Side-chain preferences of a nanobody modelled against an IclR-type helix-turn-helix protein

The target was a protein containing an IclR-type helix-turn-helix domain, and the sequence used may represent only one domain of it. Its binding site combined aromatic side chains on loops and strands with charged residues on a helix.

The target sequence was: MRKDKVQNLVKIVKCLKQSEEGWLWIREIARRTKLHHKTVSRLINTHLSMFVDIQKFEPFNVQMVRIKPGTDINGIFRFLSVMEKIGSEKK

The binder, a nanobody (VHH), began as: QLQLVESGGGLVQAGGSLRLSCTASGSVDLMGWFRQGPGKEREFVAVINWDTGSTYYVDSVKGRFTISRDNAKNTLYLQMNSLKSEDTAVYYCAASSFATGPKSYWGKGTRVTVSS

The two are predicted to dock like this:
């Protein structure tokens, strides 16, 4: 995985961690991380889906995200570190 | 049961301003506004995440409307500036709570009429 993508994923995970496992919507995460909301949505769905809950809440029907309760946050960062290393080895 | 009470609707000239209020009787997690114009379906206007203060608006009101909250009064506001005739509608306060699942709460509405 490219270094810049890993950096963006780390920003997203830190943002979710700071909410104390509360729910954030995609545009809120985008604002806090200074990323485009489409980038945030793509990175969550493609690389973080195993670590997060994604849900819509009535009546506003906005998609919201939180880190699954009980998740080892350091485990997420170790996972991202491994993916960066694999990308740097160009295999 | 959570109750939502709107106020601040009225008659205003085009180009004018109006502030709507909505007081909630208990804890909320998302709170916002919908509106229903004459002969139209009810549409989303704006929402605020109560804990974080983060906001989201429908495109047609961006730059003209501002949603905000006062935690001490448990009150939601909608500041409406540069009003247009197409903003004429009944405005409904709406809320949800993460704790009670997909349950939604609605006010009775407050009427806004924008005259030309």
């Amino acid at each position: 995985m490219r270094k810049d993508k890993v950096q963006n994923l780390v920003k997203i995970v830190k943002c979710l961690k700071q909410s104390e496992e509360g729910w954030l919507w995609i545009r809120e995460i985008a604002r806090r991380t200074k990323l485009h909301h489409k980038t945030v949505s793509r990175l969550i769905n493609t690389h973080l889906s195993m670590f997060v809950d994604i849900q819509k809440f009535e009546p506003f029907n906005v998609q919201m995200v939180r880190i699954k309760p009980g998740t080892d946050i350091n485990g997420i960062f170790r996972f991202l570190s491994v993916m960066e290393k694999i990308g740097s080895e160009k295999k | 049961q959570l109750q939502l009470v709107e106020s601040g609707g009225g008659l205003v000239q085009a180009g004018g301003s109006l502030r709507l209020s909505c007081t909630a009787s208990g804890s909320v997690d998302l709170m916002g506004w919908f509106r229903q114009g004459p002969g139209k379906e009810r549409e989303f206007v704006a929402v605020i995440n109560w804990d974080t203060g983060s906001t989201y608006y429908v495109d047609s009101v961006k730059g003209r409307f501002t949603i905000s909250r006062d935690n001490a009064k448990n009150t939601l506001y909608l500041q409406m500036n540069s009003l247009k005739s197409e903003d004429t509608a009944v405005y409904y306060c709406a809320a949800s709570s993460f704790a009670t699942g997909p349950k939604s709460y609605w006010g009775k509405g407050t009427r806004v009429t924008v005259s030309s």

Residues were numbered sequentially along each chain, without an antibody numbering scheme. At the start, the binder lay mainly against target Trp23, Trp25, Met64 and the stretch comprising Phe57, Glu58, Pro59 and Phe60. All structures were predicted, and every effect came from comparing computed interfaces rather than from measurement.

The first mutant introduced Leu30→Tyr and Phe98→Tyr into the binder, and the result was a decline in predicted binding. Leu30 had rested against target Trp25, Phe57, Phe60 and Met64, and Phe98 against Trp23, Phe57 and Met64. The mutant could not be placed reliably, so a poor fit of the hydroxyl-bearing rings in these nonpolar surroundings was only a possible explanation. The starting design remained the running best.

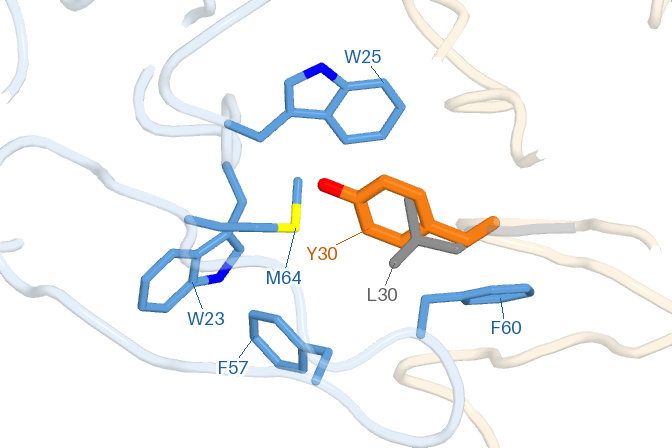
Leu30→Tyr overlaid on the earlier pose, with the old side chain gray, the new one orange, and target Trp23, Trp25, Phe57, Phe60 and Met64 blue. Here and below, any dashes link polar atoms that lie close in one sampled model; some don't hold up in repeat predictions, and the text doesn't count them.

For predicted binding, Tyr56→Arg with Ser104→Pro was essentially inconsequential. Arginine kept the tyrosine's contact with target Trp25 but set a positive charge near Arg27, which the ring had touched. Proline met target Glu58 and Pro59 as serine had. A new hydrogen bond from binder Ser54 to target Glu28 may have offset the repulsion. Neither mutation was kept.

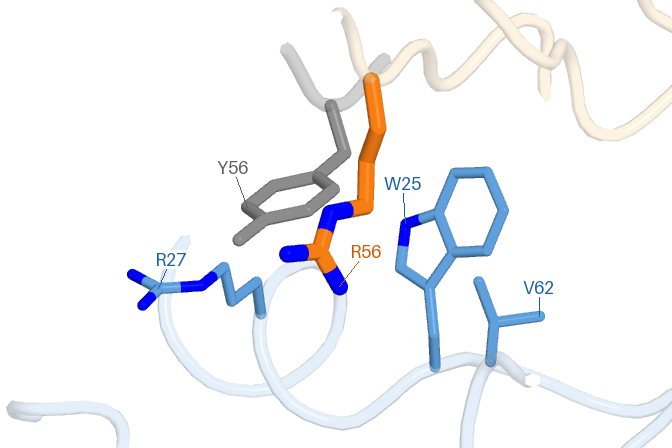
Tyr56→Arg beside target Trp25, Arg27 and Val62.

There was reason to expect that Val47→Ile with Ser96→Trp made binding weaker. Val47 had contacted target Trp25 and Phe60, while Ser96 had hydrogen-bonded to the backbone of target Glu58. No dependable complex emerged, although a bulky indole seemed unlikely to reproduce the bond of a small hydroxyl. The pair was discarded.

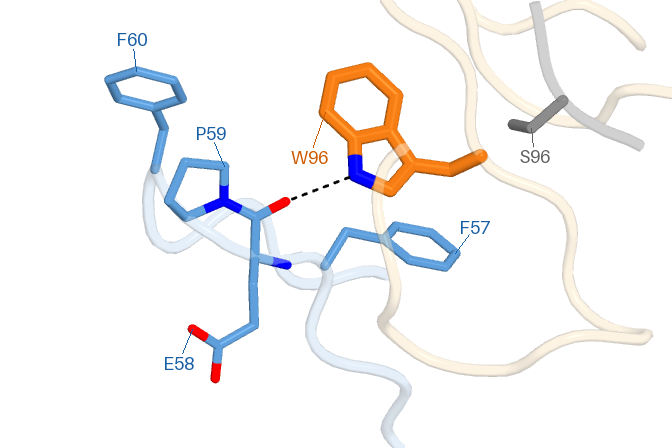
Ser96→Trp with target Phe57, Glu58, Pro59 and Phe60.

The next change was Asp29→Val with Lys103→Arg, and its predicted effect was a far tighter hold on the target. Aspartate had made no stable contact, whereas valine settled against target Trp23, Phe57 and Met64. Position 103 only grazed target Glu58 with either side chain. Binder Ser96 also gained contact with target Phe57, and binder Tyr56 left Arg27. Replacing a charge with a compact hydrocarbon beside a nonpolar patch was the likelier cause, though the mutations were not separated. Both entered the running best.

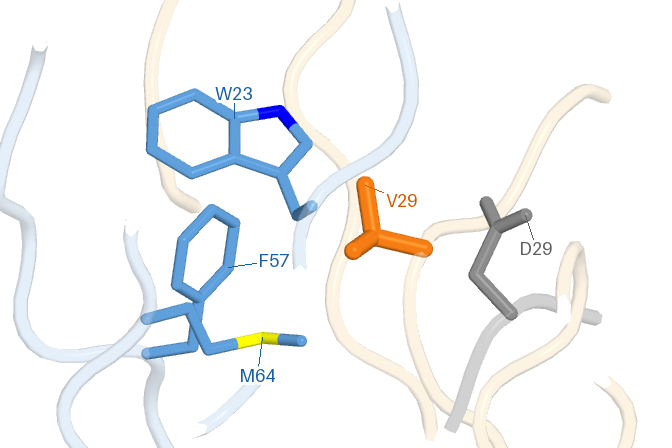
Asp29→Val beside target Trp23, Phe57 and Met64.

Modelled binding after Val29→Ile and Arg103→Leu was far weaker, and both were dropped. Valine had fitted against target Trp23, Phe57 and Met64, and arginine had skimmed Glu58, but the mutant had no trustworthy placement. An extra carbon may have crowded the patch, or the charge at position 103 may have mattered more than its slight contact suggested.

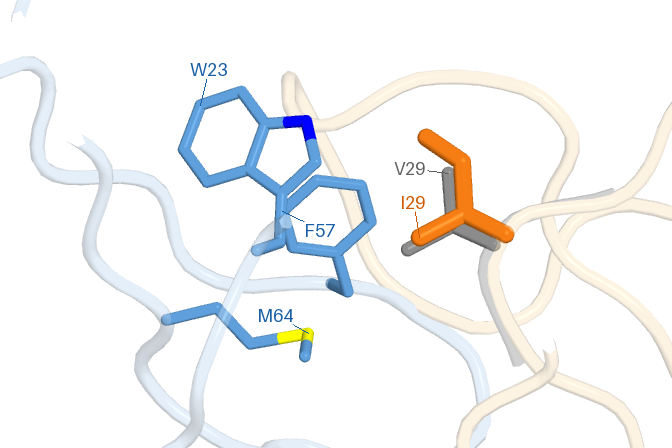
Val29→Ile overlaid on the earlier pose, with target Trp23, Phe57 and Met64.

Relative to the running best, Met31→Val with Ser96→Phe made the predicted interaction far weaker. Met31 had scarcely reached target Phe60, whereas Ser96 had touched Phe57 and bonded to the Glu58 backbone. The new arrangement was uncertain, but phenylalanine has no side-chain group able to form that bond. The running best stood.

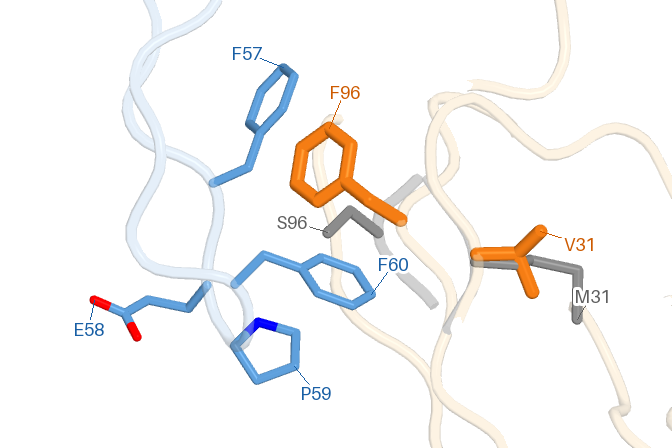
Ser96→Phe and Met31→Val with the target stretch from Phe57 to Phe60.

Introducing Leu30→Trp and Asn49→Met gave a steep decline in computed binding. Leu30 had nestled against target Trp25, Phe60 and Met64, and Asn49 had lain on Trp25 while hydrogen-bonding to Glu28 and the Trp23 backbone. Tryptophan may have been too large, and methionine lacked the bonding amide, but no reliable structure was available to check either idea. Neither was retained.

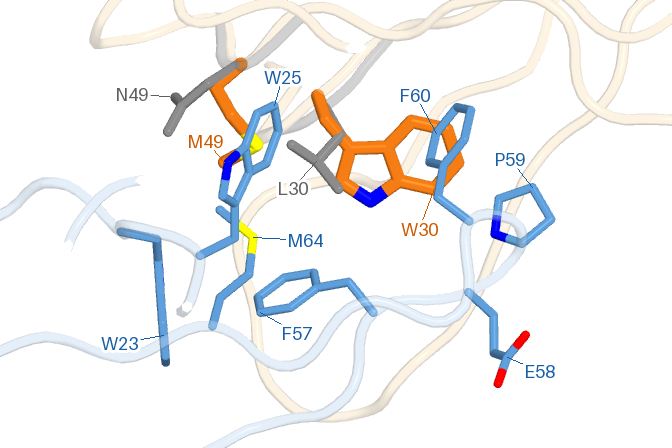
Leu30→Trp and Asn49→Met overlaid on the earlier pose, with target residues including Trp23, Trp25, Phe60 and Met64.

For binding to the target, Ala94→Ile with Ser96→Val was predicted to be very harmful, and the mutant was set aside. Isoleucine preserved alanine's contacts with target Pro59 and Phe60. Valine kept target Phe57 and reached Phe60 but lost the bond to the Glu58 backbone. Binder Leu30 gained target Phe57, while Val29 lost Met64 and Ser104 lost Glu58 and Pro59. Added nonpolar contact apparently could not repay the missing bond and altered fit.

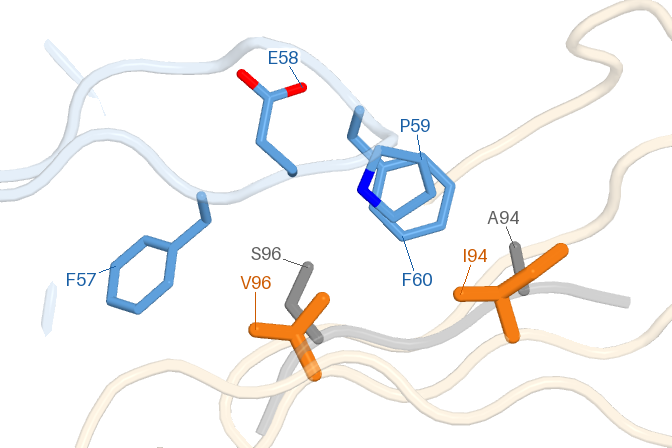
Ser96→Val and Ala94→Ile with target Phe57, Glu58, Pro59 and Phe60.

Asn49→Asp with Thr52→Ile was expected to make binding far weaker. Both original residues had hydrogen-bonded to target Glu28, and Asn49 also to the Trp23 backbone. Aspartate merely brushed target Met64, and isoleucine only skirted Leu24, Glu28 and Arg32. Binder Val29 and Leu30 lost target Trp23 and Trp25 respectively, although Tyr56 gained Trp25 and Arg27. Repulsion between the new carboxylate and target Glu28 plausibly compounded the lost bonds. The pair was rejected.

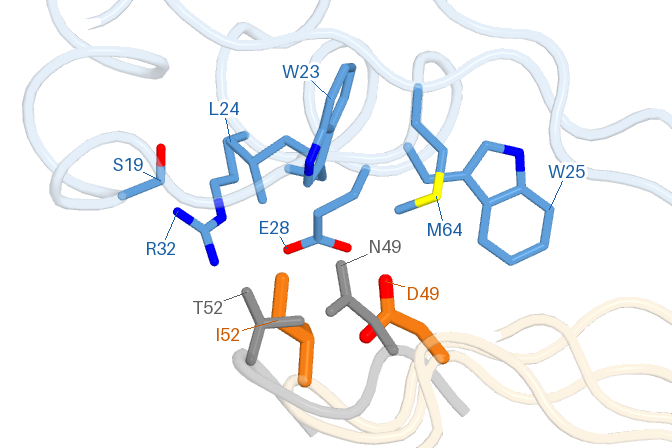
Thr52→Ile and Asn49→Asp with target residues including Trp23, Leu24, Trp25, Glu28 and Arg32.

With the change to Thr52→Ile and Ser54→Arg, the binder's modelled hold became far looser. Isoleucine traded the bond to target Glu28 for contact with Leu24, and binder Asn49 lost its Glu28 bond too. Arginine formed a salt bridge with Glu28, but placed a like charge beside target Arg31, to which serine had hydrogen-bonded. The salt bridge seemed insufficient to cover these costs, and neither mutation was adopted.

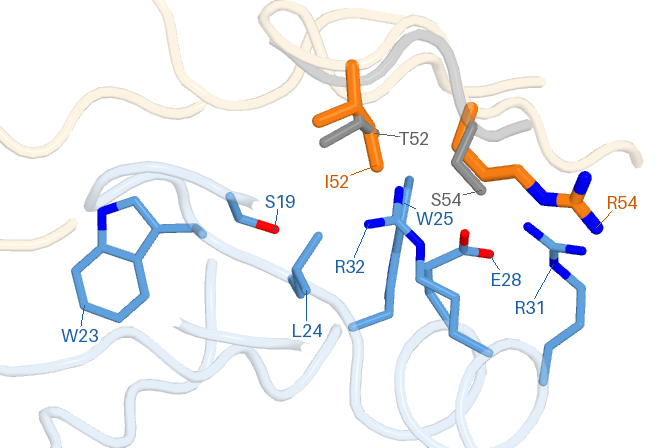
Ser54→Arg and Thr52→Ile with target residues including Leu24, Trp25, Glu28 and Arg31.

Predicted binding after Thr55→Trp and Ala95→Phe was weaker, leaving the running best unchanged. Both positions stayed marginal, with 55 near target Trp25 and 95 near Pro59 and Phe60. Binder Ala94 lost its contact with target Phe60, perhaps displaced by its enlarged neighbour, but the contacts otherwise explained little.

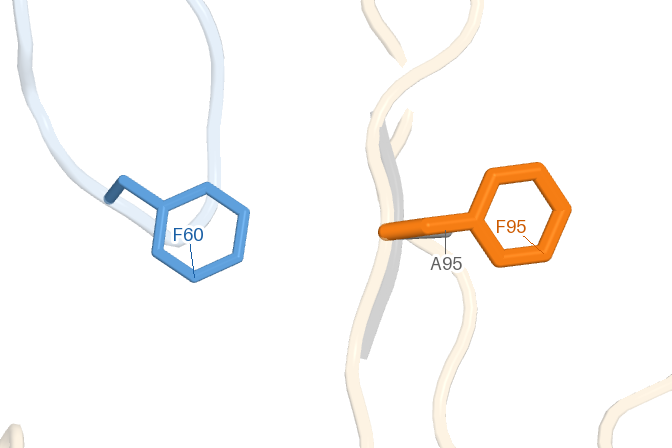
Ala95→Phe with target Phe60.

Compared with the running best, Ser96→Phe with Phe98→Tyr made the computed interaction far weaker, and the pair was dropped. The serine that had bonded to the target Glu58 backbone was gone, and the ring that had met target Trp23, Phe57 and Arg66 now bore a hydroxyl. Either could have contributed, since the mutant's position on the target was unresolved.

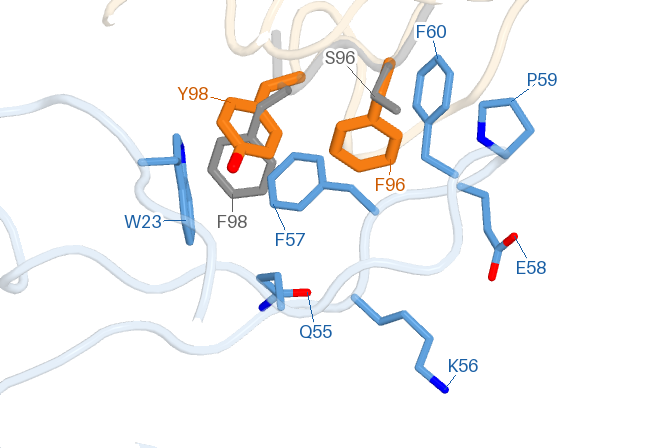
Phe98→Tyr and Ser96→Phe overlaid on the earlier pose, with target Trp23 and Gln55 through Phe60.

Introducing Asn49→Asp with Ser97→Gly produced a large fall in predicted binding. Position 97 hardly met target Phe57 in either form. Aspartate again gave up asparagine's contacts with target Trp23, Trp25 and Glu28, and binder Thr52 lost its Glu28 bond, while Val29 and Leu30 parted from the two tryptophans. This recurrence with a different partner mutation suggested that a negative charge suited position 49 poorly. Neither change was kept.

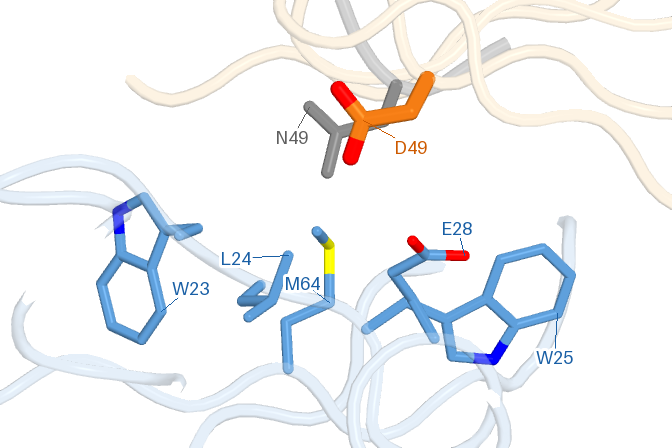
Asn49→Asp with target Trp23, Leu24, Trp25, Glu28 and Met64.

For modelled binding, Val29→Thr with Pro102→Gly was harmful. Threonine, shaped like valine but polar, held target Phe57 and Met64 and lost Trp23. Glycine exchanged proline's contact with target Phe57 for a bond between its own backbone and that of Glu58. Binder Leu30 and Tyr56 gained contacts, but Asn49 and Thr52 lost their hydrogen bonds to the target, which may have outweighed the gains. The mutant was not carried forward.

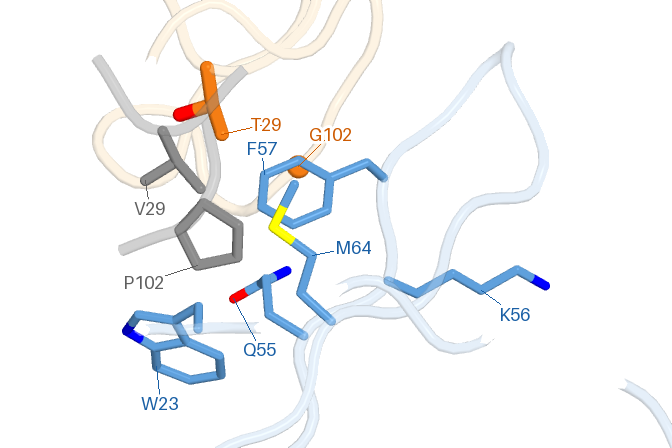
Val29→Thr and Pro102→Gly with target Trp23, Gln55, Lys56, Phe57 and Met64.

There was reason to expect far weaker binding from Thr55→Met with Ser96→Lys. Thr55 had made only glancing contact with target Trp25, so suspicion fell on the long, charged lysine replacing serine beside Phe57 and Glu58. Although the glutamate offered an opposite charge, serine's bond had been to its backbone. No credible complex was obtained, and the running best stood.

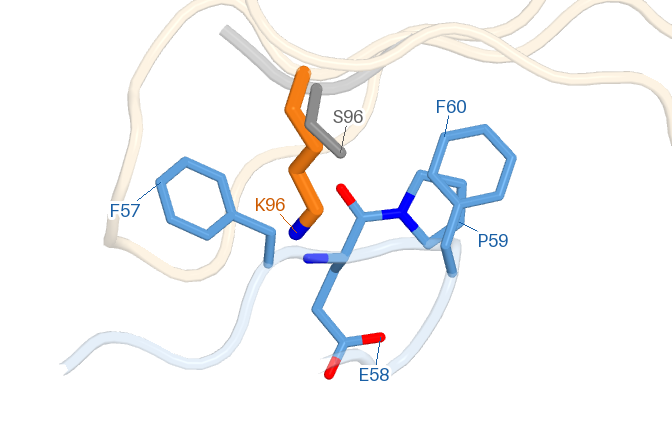
Ser96→Lys overlaid on the earlier pose, with target Phe57 through Phe60.

Another mutant combined Thr55→His with Ser96→Ile, and its predicted hold was far looser. Threonine had been peripheral to target Trp25, while serine had engaged Phe57 and the Glu58 backbone. The new contacts could not be established, but a branched side chain without a hydroxyl probably served position 96 poorly. Both mutations were discarded.

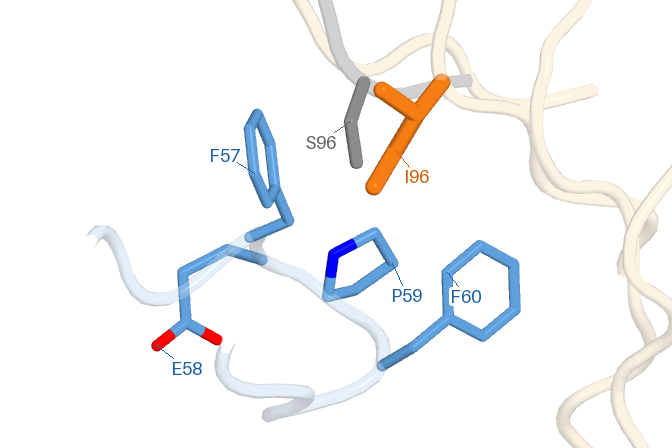
Ser96→Ile with target Phe57, Glu58, Pro59 and Phe60.

Computed binding after Val29→Asn and Ser96→Gly was far weaker, and neither was retained. Asparagine lost valine's contact with target Phe57 and only grazed Trp23 and Met64. Glycine lost the bond to target Glu58 and most contact with Phe57. Gains elsewhere, including a bond from binder Asp51 to the target Trp23 backbone, did not compensate. Smallness alone thus seemed insufficient at position 96, although the polar residue at 29 could also explain the loss.

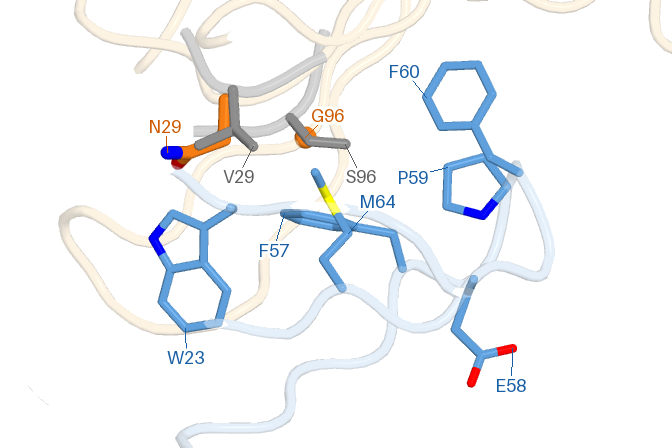
Val29→Asn and Ser96→Gly with target Trp23, Phe57 through Phe60, and Met64.

Relative to the running best, Asp51→Gly with Ser97→Ile made the predicted interaction stronger, and both were carried forward. Aspartate had just reached target Gly22, and glycine made no lasting contact. Isoleucine, like serine, only brushed target Phe57, while binder Ser104 lost Pro59. These contacts did not explain the gain, which might have reflected loop shape or the removal of a negative charge.

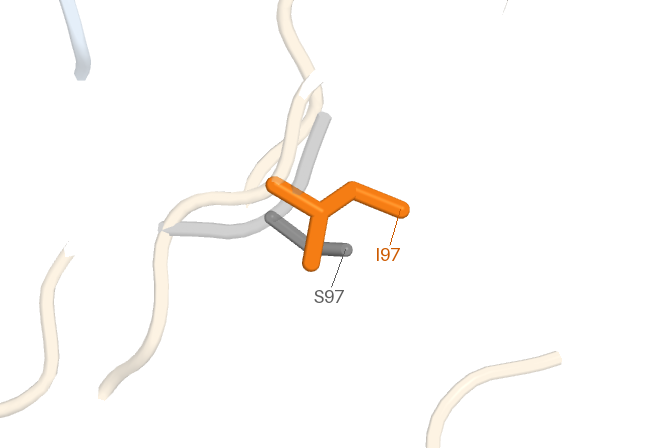
Ser97→Ile, with no target residue close enough to be drawn.

The best design overall therefore carried Asp29→Val, Asp51→Gly, Ser97→Ile and Lys103→Arg. Its interface was modelled with confidence, and it was predicted to bind far better than the start.

Its sequence was: QLQLVESGGGLVQAGGSLRLSCTASGSVVLMGWFRQGPGKEREFVAVINWGTGSTYYVDSVKGRFTISRDNAKNTLYLQMNSLKSEDTAVYYCAASIFATGPRSYWGKGTRVTVSS

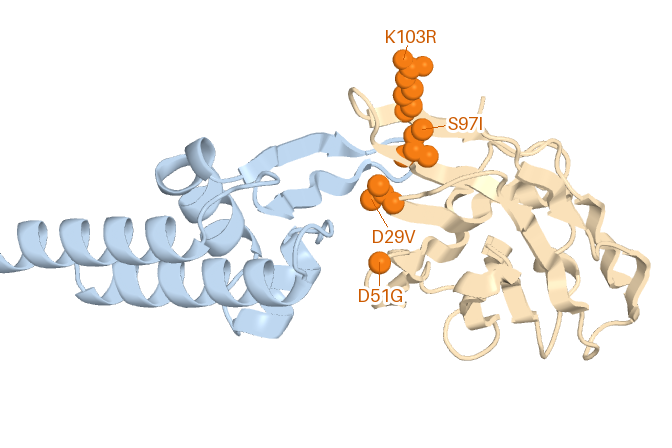
The whole final complex, with the target pale blue, the binder pale orange and the side chains that differ from the start as orange spheres.

Taken together, the predictions favored close nonpolar coverage of the target's aromatic surface. Binder Val29 and Phe98 covered target Trp23 and Phe57, with Pro102 also on Phe57, and binder Leu30 and Val47 spanned Trp25 and Phe60. Binder Phe34, Phe44, Ala94 and Trp106 surrounded the target loop at Pro59 and Phe60. Position 29 appeared to need a compact hydrophobic side chain, since designs with valine outranked those with aspartate, asparagine, threonine or isoleucine.

The predictions also favored small hydrogen-bonding residues in the binder: Ser96 for the target Glu58 backbone, Asn49 for the Trp23 backbone, and Asn49, Thr52 and Ser54 around Glu28. Because mutations always came in pairs, each positional preference remained an inference. The changes to avoid were replacing Ser96, placing an acid at 49, making 49 or 52 hydrophobic, and setting a positive charge beside target Arg31. More tentatively, the predictions also disfavored added bulk at 30, 94 or 95 and a hydroxyl on the ring at 98.